Student: The target is the bacterial medium/long-chain acyl-CoA thioesterase YigI: MSHFLEKGREVLNSQPFSCLLGTELTGLSEGTAELSLPIREELKQSYGFVHGGVVSYLADNCLTFAAATVLGHCVTSEYKINYLMPSVGEKLVAKSTVLSFALRQAVCECKVYAIKNGEHSLVAAAQGTIVKVETDSVMKN

The starting nanobody, numbered sequentially, is: QLQLVESGGGLVQAGGSMRLSCAASRNIINFIVGWHRQAPGKQRELVAKIEIFIPDYADSVKGRFTISRDNTKNTVYLQMNSLKVEDTAVYYCAAYEVSLQQTYWGQGTQVTVSS

Predicted starting complex, target first:
Amino acid sequence: MSHFLEKGREVLNSQPFSCLLGTELTGLSEGTAELSLPIREELKQSYGFVHGGVVSYLADNCLTFAAATVLGHCVTSEYKINYLMPSVGEKLVAKSTVLSFALRQAVCECKVYAIKNGEHSLVAAAQGTIVKVETDSVMKN
Amino acid sequence: QLQLVESGGGLVQAGGSMRLSCAASRNIINFIVGWHRQAPGKQRELVAKIEIFIPDYADSVKGRFTISRDNTKNTVYLQMNSLKVEDTAVYYCAAYEVSLQQTYWGQGTQVTVSS
């Protein structure tokens, strides 16, 4: 029986930056992930929108969580993000999927939504390459 | 610094089962954890590992051995079923710390399978 979500939450809780921001893992299955982040004043830039760096963090982490379900331990090699709308509302929700993967890498996409009064607005979209981390030869088959 | 302590080894008859435990001195959620074994006169070989969600096994133990972990106890397990005489070895717990690129080893526990 696979318990992706339970183990994923343990990983998320081990990330000091995610704990600082208040990120929650709300979905994790093979090839997909969902993160939720309540919007707080501390996350906002000078115009009152959620800072683009926070939106980017959420997309990046979500890409990596989806990839981890098919690669194991992995890190982002690169990704691109487009900021589509101001991030305003009660929370952000990022949803990621693995588009394609091989032994040592995956290409993933992520969409970030702002939730305001129950309505979802697409505020960012990202795509990136996630790569499996190097391991000691003794941990290889 | 990480300390790993294996337990649960001993003598078992062929066809039997045994569960090994490896207690870690701190949280190892972000480690790649695994079990190796070394039979007399042989090189140490990887038996099983787990990378967060993904277990992987040597061909010789697939379907018979299961690796698992309990993060609340900082413990990794190896469930060994349908044991064969050729499974006789010293079993070592290993953990690879991804951030430091460093491998830690336990001192090993003897498993002896008698016919």
């Amino acid at each position: 029986m696979s318990h992706f979500l339970e183990k994923g939450r343990e990983v998320l809780n081990s990330q000091p930056f995610s704990c600082l921001l208040g990120t929650e893992l709300t979905g994790l299955s093979e090839g997909t992930a969902e993160l939720s982040l309540p919007i707080r004043e501390e996350l906002k830039q000078s115009y009152g929108f959620v800072h683009g760096g926070v939106v980017s963090y959420l997309a990046d982490n979500c890409l990596t969580f989806a990839a981890a379900t098919v690669l194991g331990h992995c890190v982002t090699s690169e990704y691109k993000i487009n900021y589509l709308m101001p991030s305003v509302g009660e929370k952000l929700v990022a949803k990621s999927t693995v588009l394609s993967f091989a032994l040592r890498q995956a290409v993933c996409e992520c969409k970030v939504y702002a939730i305001k009064n129950g309505e979802h607005s697409l505020v960012a979209a990202a795509q990136g390459t996630i790569v499996k981390v190097e391991t000691d030869s003794v941990m290889k088959n | 610094q990480l300390q790993l302590v294996e337990s649960g080894g001993g003598l078992v008859q062929a066809g039997g089962s045994m569960r090994l435990s490896c207690a870690a001195s701190r949280n190892i959620i972000n480690f790649i954890v695994g079990w190796h074994r070394q039979a007399p006169g042989k090189q140490r070989e990887l038996v099983a590992k787990i990378e967060i969600f993904i277990p992987d096994y040597a061909d010789s133990v697939k379907g018979r051995f299961t690796i698992s972990r309990d993060n609340t106890k900082n413990t990794v397990y190896l469930q060994m079923n349908s044991l064969k005489v050729e499974d006789t070895a010293v079993y070592y717990c290993a953990a690879y710390e991804v951030s430091l690129q460093q491998t830690y080893w336990g001192q090993g526990t003897q498993v002896t399978v008698s016919s």

Tutor: All structures and outcomes here are computed predictions, plausible but untested by experiment.

Student: Does the V98I design gain or lose affinity compared with the starting nanobody?

Tutor: It gains predicted affinity and becomes the working design. In CDR3, Val98 rests against target Val133. Isoleucine keeps that contact and, with one more carbon, also reaches target His73, probably burying more surface.

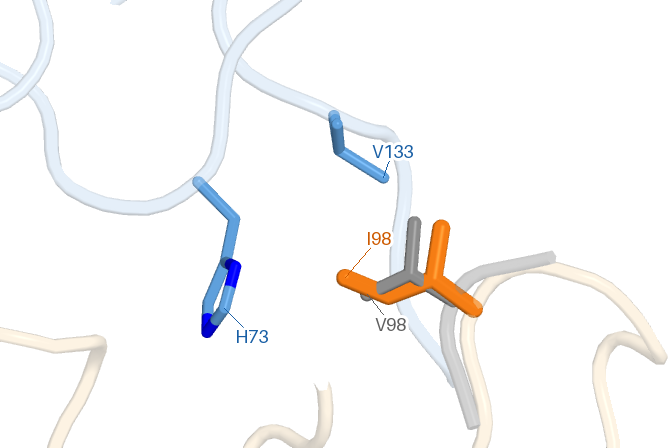
V98I beside target His73 and Val133, with the old side chain gray, the new one orange and target residues blue. The close-ups each come from a single predicted structure, whose polar contacts are dashed; the text follows the consensus of the predictions, so the two can differ.

Student: What do K49P, E51R and F53N together do to binding?

Tutor: They greatly weaken predicted binding, leaving no reliable pose. In CDR2, Lys49 hydrogen-bonds to the target's Met139 backbone, Glu51 pairs with target Lys132, and Phe53 nestles among target Phe4, Lys7, Gly8, Leu28, Ala68 and Thr69. Proline's rigidity, the reversed charge and the missing ring could each hurt.

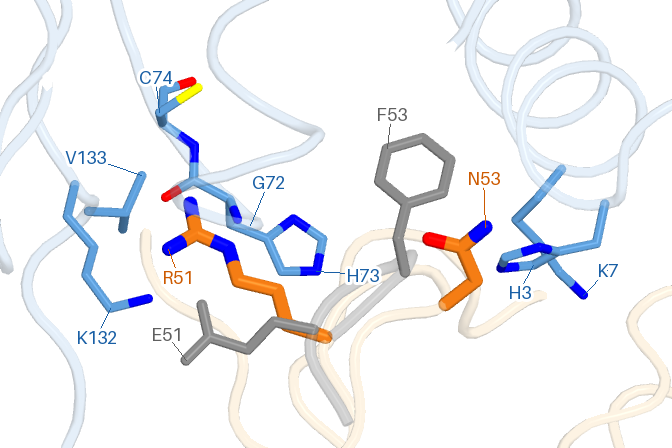
F53N and E51R, overlaid on the earlier pose near target Lys7, His73 and Lys132.

Student: Tell me whether the design with I29A and G34N gains or loses affinity.

Tutor: It loses a great deal of predicted affinity. In CDR1, Ile29 lies against target Lys7, Glu10 and Val11, contacts that alanine gives up. Asn34 adds a hydrogen bond to the target's Met139 backbone, but framework His36 and Leu46 lose contacts nearby. Either substitution could be responsible.

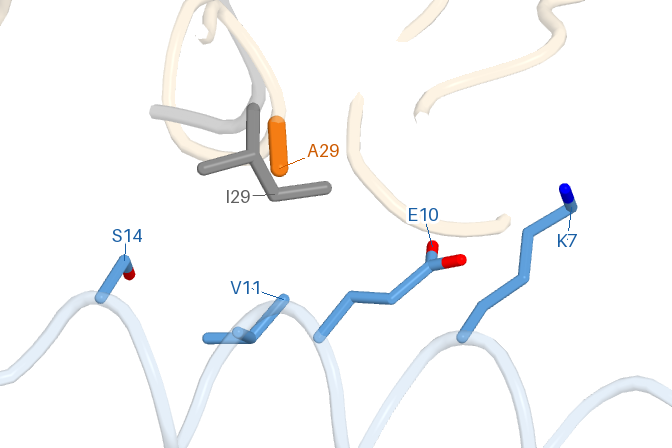
I29A beside target Lys7, Glu10, Val11 and Ser14.

Student: How would binding shift if the binder took on E51D?

Tutor: It is not expected to shift, so Glu51 stays. The shorter aspartate keeps the salt bridge to target Lys132 and adds hydrogen bonds to target His73. Binder Phe31 and Ile32 lose their contacts with that histidine, perhaps cancelling the gain.

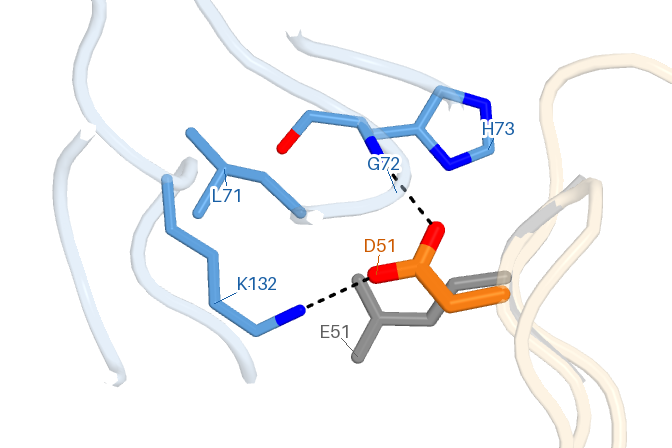
E51D beside target Gly72, His73 and Lys132.

Student: Does combining V33F and I54S gain or lose affinity against the working design?

Tutor: It loses modelled affinity. Binder Ile54 meets the hydrophobic Val70 and Leu71 of the target, whereas small, polar serine finds no lasting contact. Binder residue 33 only grazes target Met139 either way, though its added bulk may also matter.

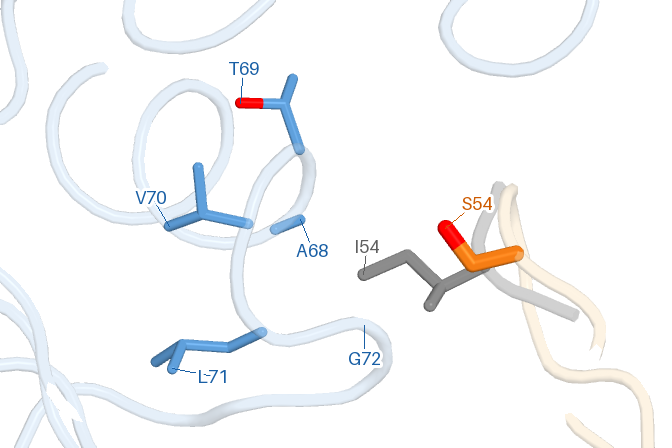
I54S beside target Val70 and Leu71.

Student: What do N30H, I52G and I54V do to binding?

Tutor: They sharply weaken predicted binding, and the binder cannot be placed with confidence. They alter Asn30, which hydrogen-bonds to target Ser14, and trim the side chains touching target His73, Val70 and Leu71. Their individual costs cannot be separated here.

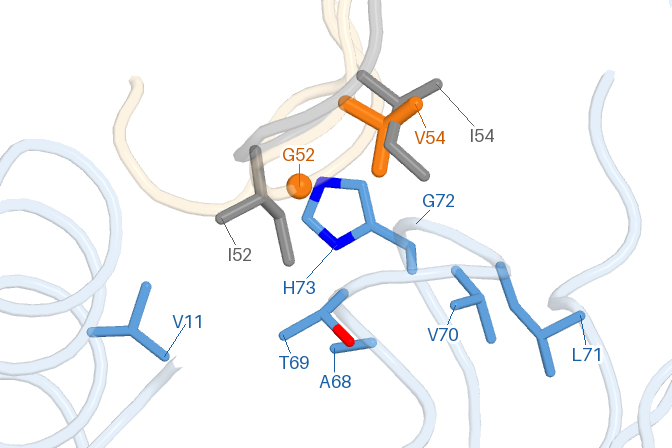
I54V and I52G near target Val70, Leu71 and His73.

Student: Tell me whether I54L gains or loses affinity.

Tutor: Neither; predicted affinity is about unchanged, and Ile54 stays. Leucine still covers target Val70 and Leu71 and also reaches Thr69 and Gly72. Either hydrophobic shape seems adequate for this patch.

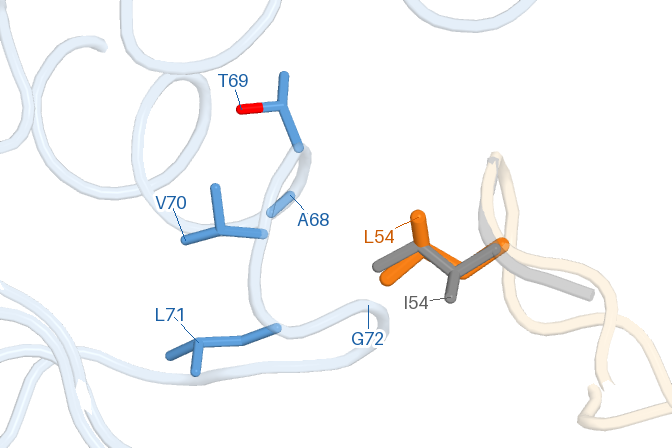
I54L beside target Thr69, Val70, Leu71 and Gly72.

Student: How would binding shift with I32L?

Tutor: It is predicted to stay much the same, so Ile32 remains. This CDR1 side chain keeps touching target Met139 while exchanging target His73 for Thr135, apparently an even trade.

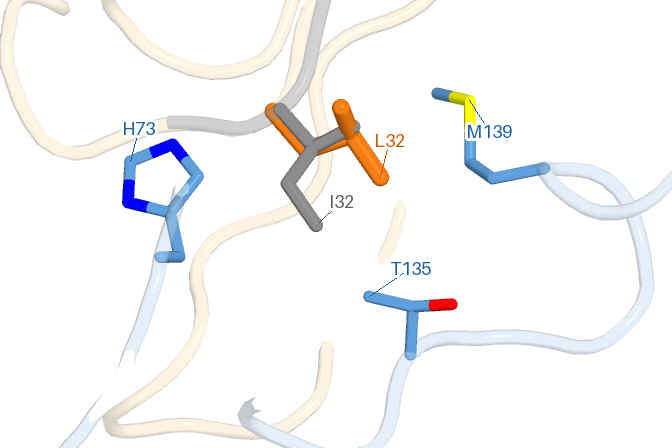
I32L among target His73, Thr135 and Met139.

Student: Does I52G gain or lose affinity compared with the working design?

Tutor: It loses predicted affinity. Ile52 leans on target His73, and glycine replaces that packing with a backbone hydrogen bond. Binder Phe31 and Glu51 also lose contacts with the histidine. Having no side chain may leave CDR2 too flexible.

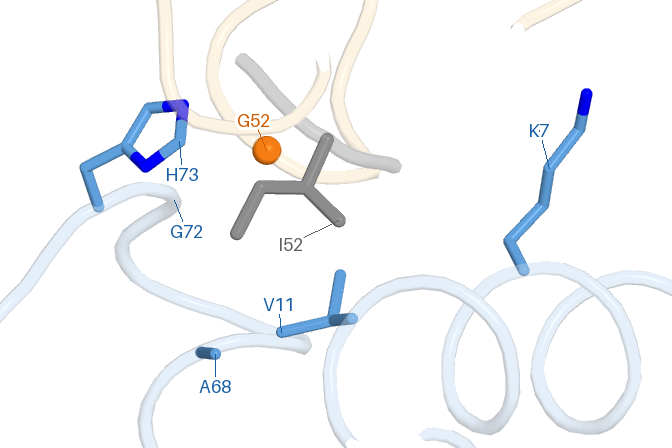
I52G near target Val11, Gly72 and His73.

Student: What do E51A, F53S and I98F do to binding?

Tutor: They severely weaken modelled binding, and no dependable pose emerges. The binder gives up both its charge partner for target Lys132 and its ring at 53, while a larger side chain replaces the isoleucine beside target His73 and Val133. Any of these could contribute.

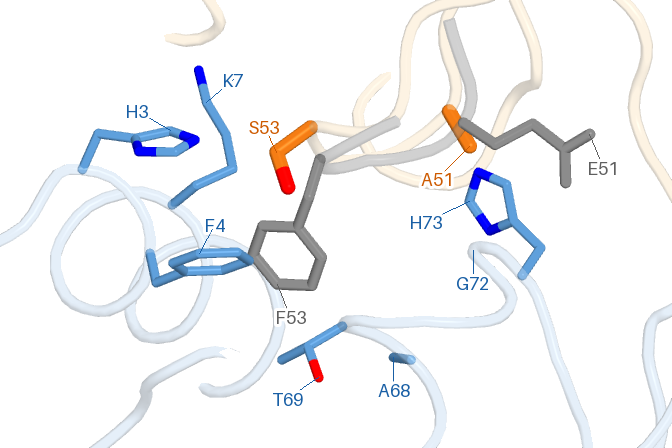
F53S and E51A, overlaid on the earlier pose near target Phe4, Lys7 and His73.

Student: Tell me whether I52L gains or loses affinity.

Tutor: Neither; computed affinity holds, and Ile52 stays. Leucine touches target Val11, Gly72 and His73 and makes a backbone hydrogen bond to the histidine. Binder Glu51 loses its packing there, which may offset the additions.

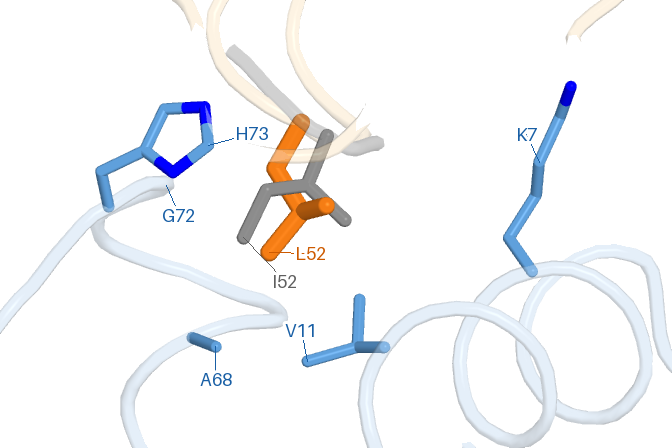
I52L beside target Val11, Gly72 and His73.

Student: How would binding shift if the binder took on K49E?

Tutor: It is predicted to weaken drastically, with no trustworthy pose. Lys49 lies against target Met139 and hydrogen-bonds to its backbone. Glutamate is shorter, oppositely charged and unable to donate that kind of bond, which probably explains the loss.

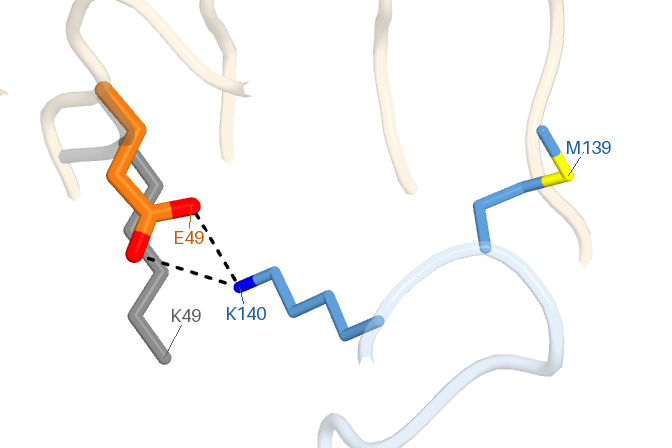
K49E beside target Met139 and Lys140.

Student: Does pairing F31Q with Y96K gain or lose affinity against the working design?

Tutor: It loses heavily in predicted affinity. Gln31 keeps the backbone hydrogen bond to target His73. Lys96, like the tyrosine, touches target Thr135 and Asp136, and it adds a salt bridge to Asp136 as binder Thr103 loses its hydrogen bond there. The new charge pair apparently cannot make up for that and the missing aromatic rings.

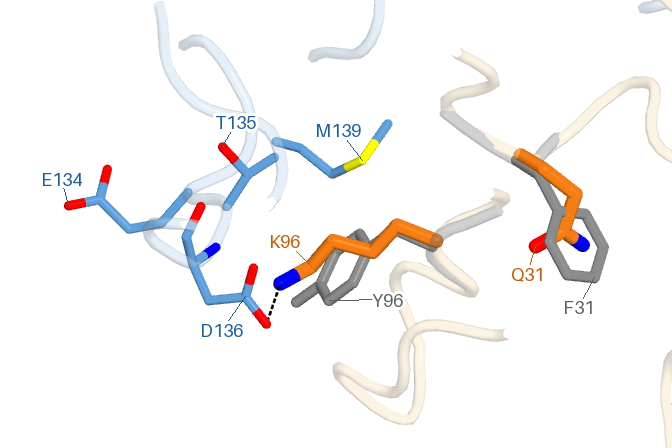
Y96K and F31Q, shown with target Thr135, Asp136 and Met139.

Student: What does V33Y do to binding?

Tutor: It weakens predicted binding. Both side chains merely brush target Met139, so direct contacts explain little. Since the earlier design containing V33F also suffers, a large ring here may disturb the binder's own packing.

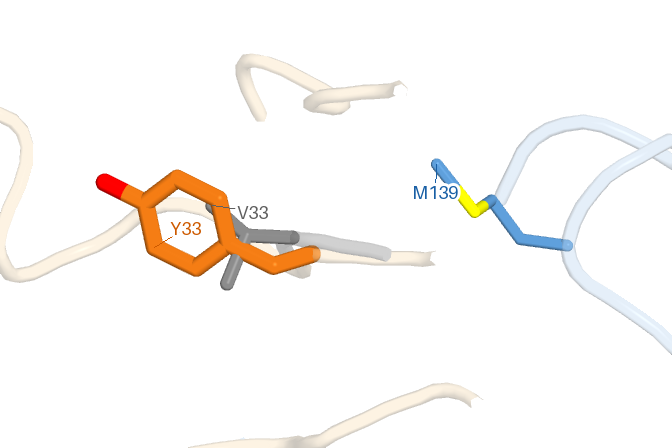
V33Y near target Met139.

Student: Tell me whether F31S with G34K gains or loses affinity.

Tutor: It loses modelled affinity. Ser31 retains the backbone bond to target His73, while Lys34 only skims target Thr135 and Asp136. Binder Ile32, His36 and Leu46 lose contacts with target Val138 or Met139. Lysine may crowd that stretch, though removing the ring of Phe31 could also count.

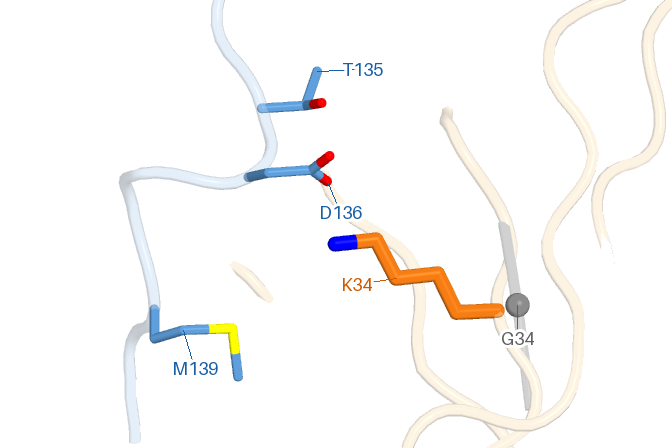
G34K near target Thr135, Asp136 and Met139.

Student: How would binding shift with D56S and L100A?

Tutor: It is expected to strengthen, and both join V98I in the working design. Asp56 has no stable contact beforehand, and serine just grazes target Asn141. In CDR3, neither Leu100 nor Ala100 holds onto the target. These contacts don't explain the gain or show which substitution supplies it.

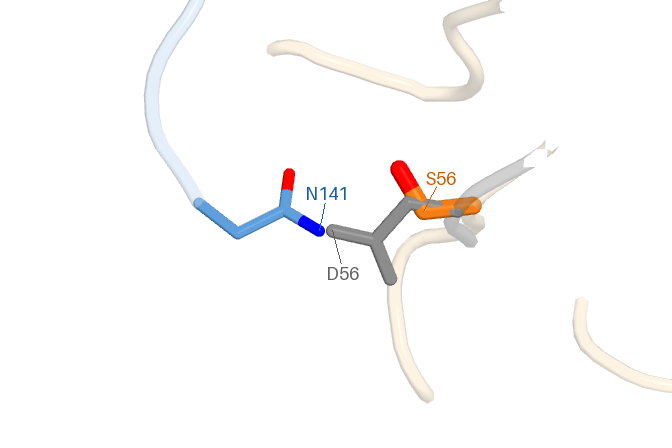
D56S near target Asn141.

Student: Does Y57S gain or lose affinity against this working design?

Tutor: Neither; predicted affinity is conserved, and Tyr57 stays. The tyrosine scarcely reaches target Asn141 and serine makes no lasting contact, so the ring seems to contribute little.

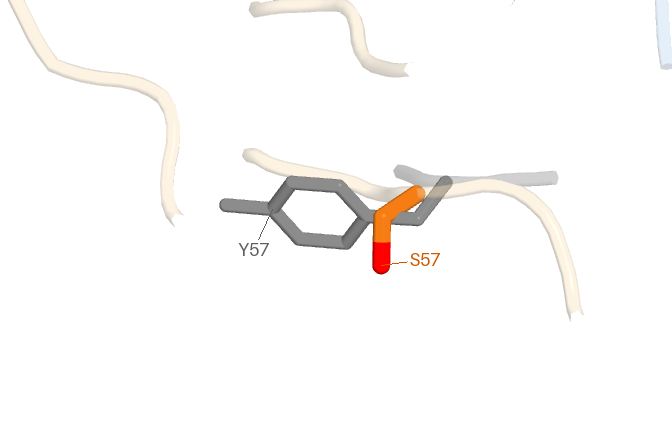
Y57S, with no target residue close enough to draw.

Student: What do E51D, I52A and P55I do to binding?

Tutor: They strengthen predicted binding, and all are kept. Asp51 retains the salt bridge to target Lys132 and hydrogen-bonds to the target's His73 backbone. Ala52 still touches target Gly72 and His73 and gains a backbone bond to His73, while binder Phe31 loses its own. Neither residue at 55 steadily contacts the target. E51D alone makes little difference earlier, so the gain probably needs the other substitutions or the changed background.

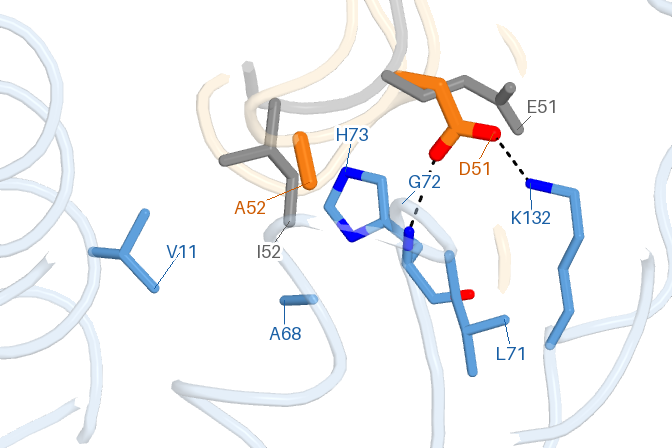
E51D and I52A beside target Gly72, His73 and Lys132.

Student: Which design is best overall?

Tutor: The one carrying E51D, I52A, P55I, D56S, V98I and L100A. It has a confidently modelled interface and far stronger predicted binding than the start: QLQLVESGGGLVQAGGSMRLSCAASRNIINFIVGWHRQAPGKQRELVAKIDAFIISYADSVKGRFTISRDNTKNTVYLQMNSLKVEDTAVYYCAAYEISAQQTYWGQGTQVTVSS

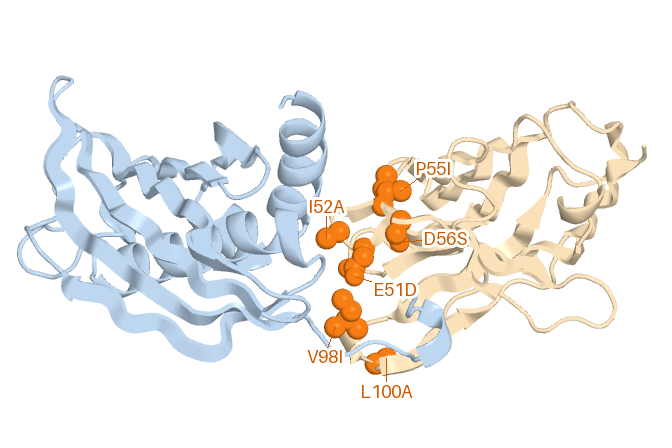
The final complex, with the target pale blue, the binder pale orange and side chains that differ from the start as orange spheres.

Student: What does this target want from a binder?

Tutor: The predictions favor a CDR2 with lysine at 49 for the target's Met139 backbone, an acidic residue at 51 for target Lys132, and an aliphatic side chain at 52 against target His73. They also support keeping Phe53 and hydrophobic residues at 29 and 54 against the target's helices, and Tyr96 against target Thr135 and Asp136, although the losses there come from combined substitutions. Isoleucine is preferred to valine at 98, spanning target His73 and Val133, and Ser56 and Ala100 are favored as a pair.

They argue against glutamate at 49, glycine at 52 and a large ring at 33, and less certainly against replacing the binder's Phe31 or enlarging its Gly34.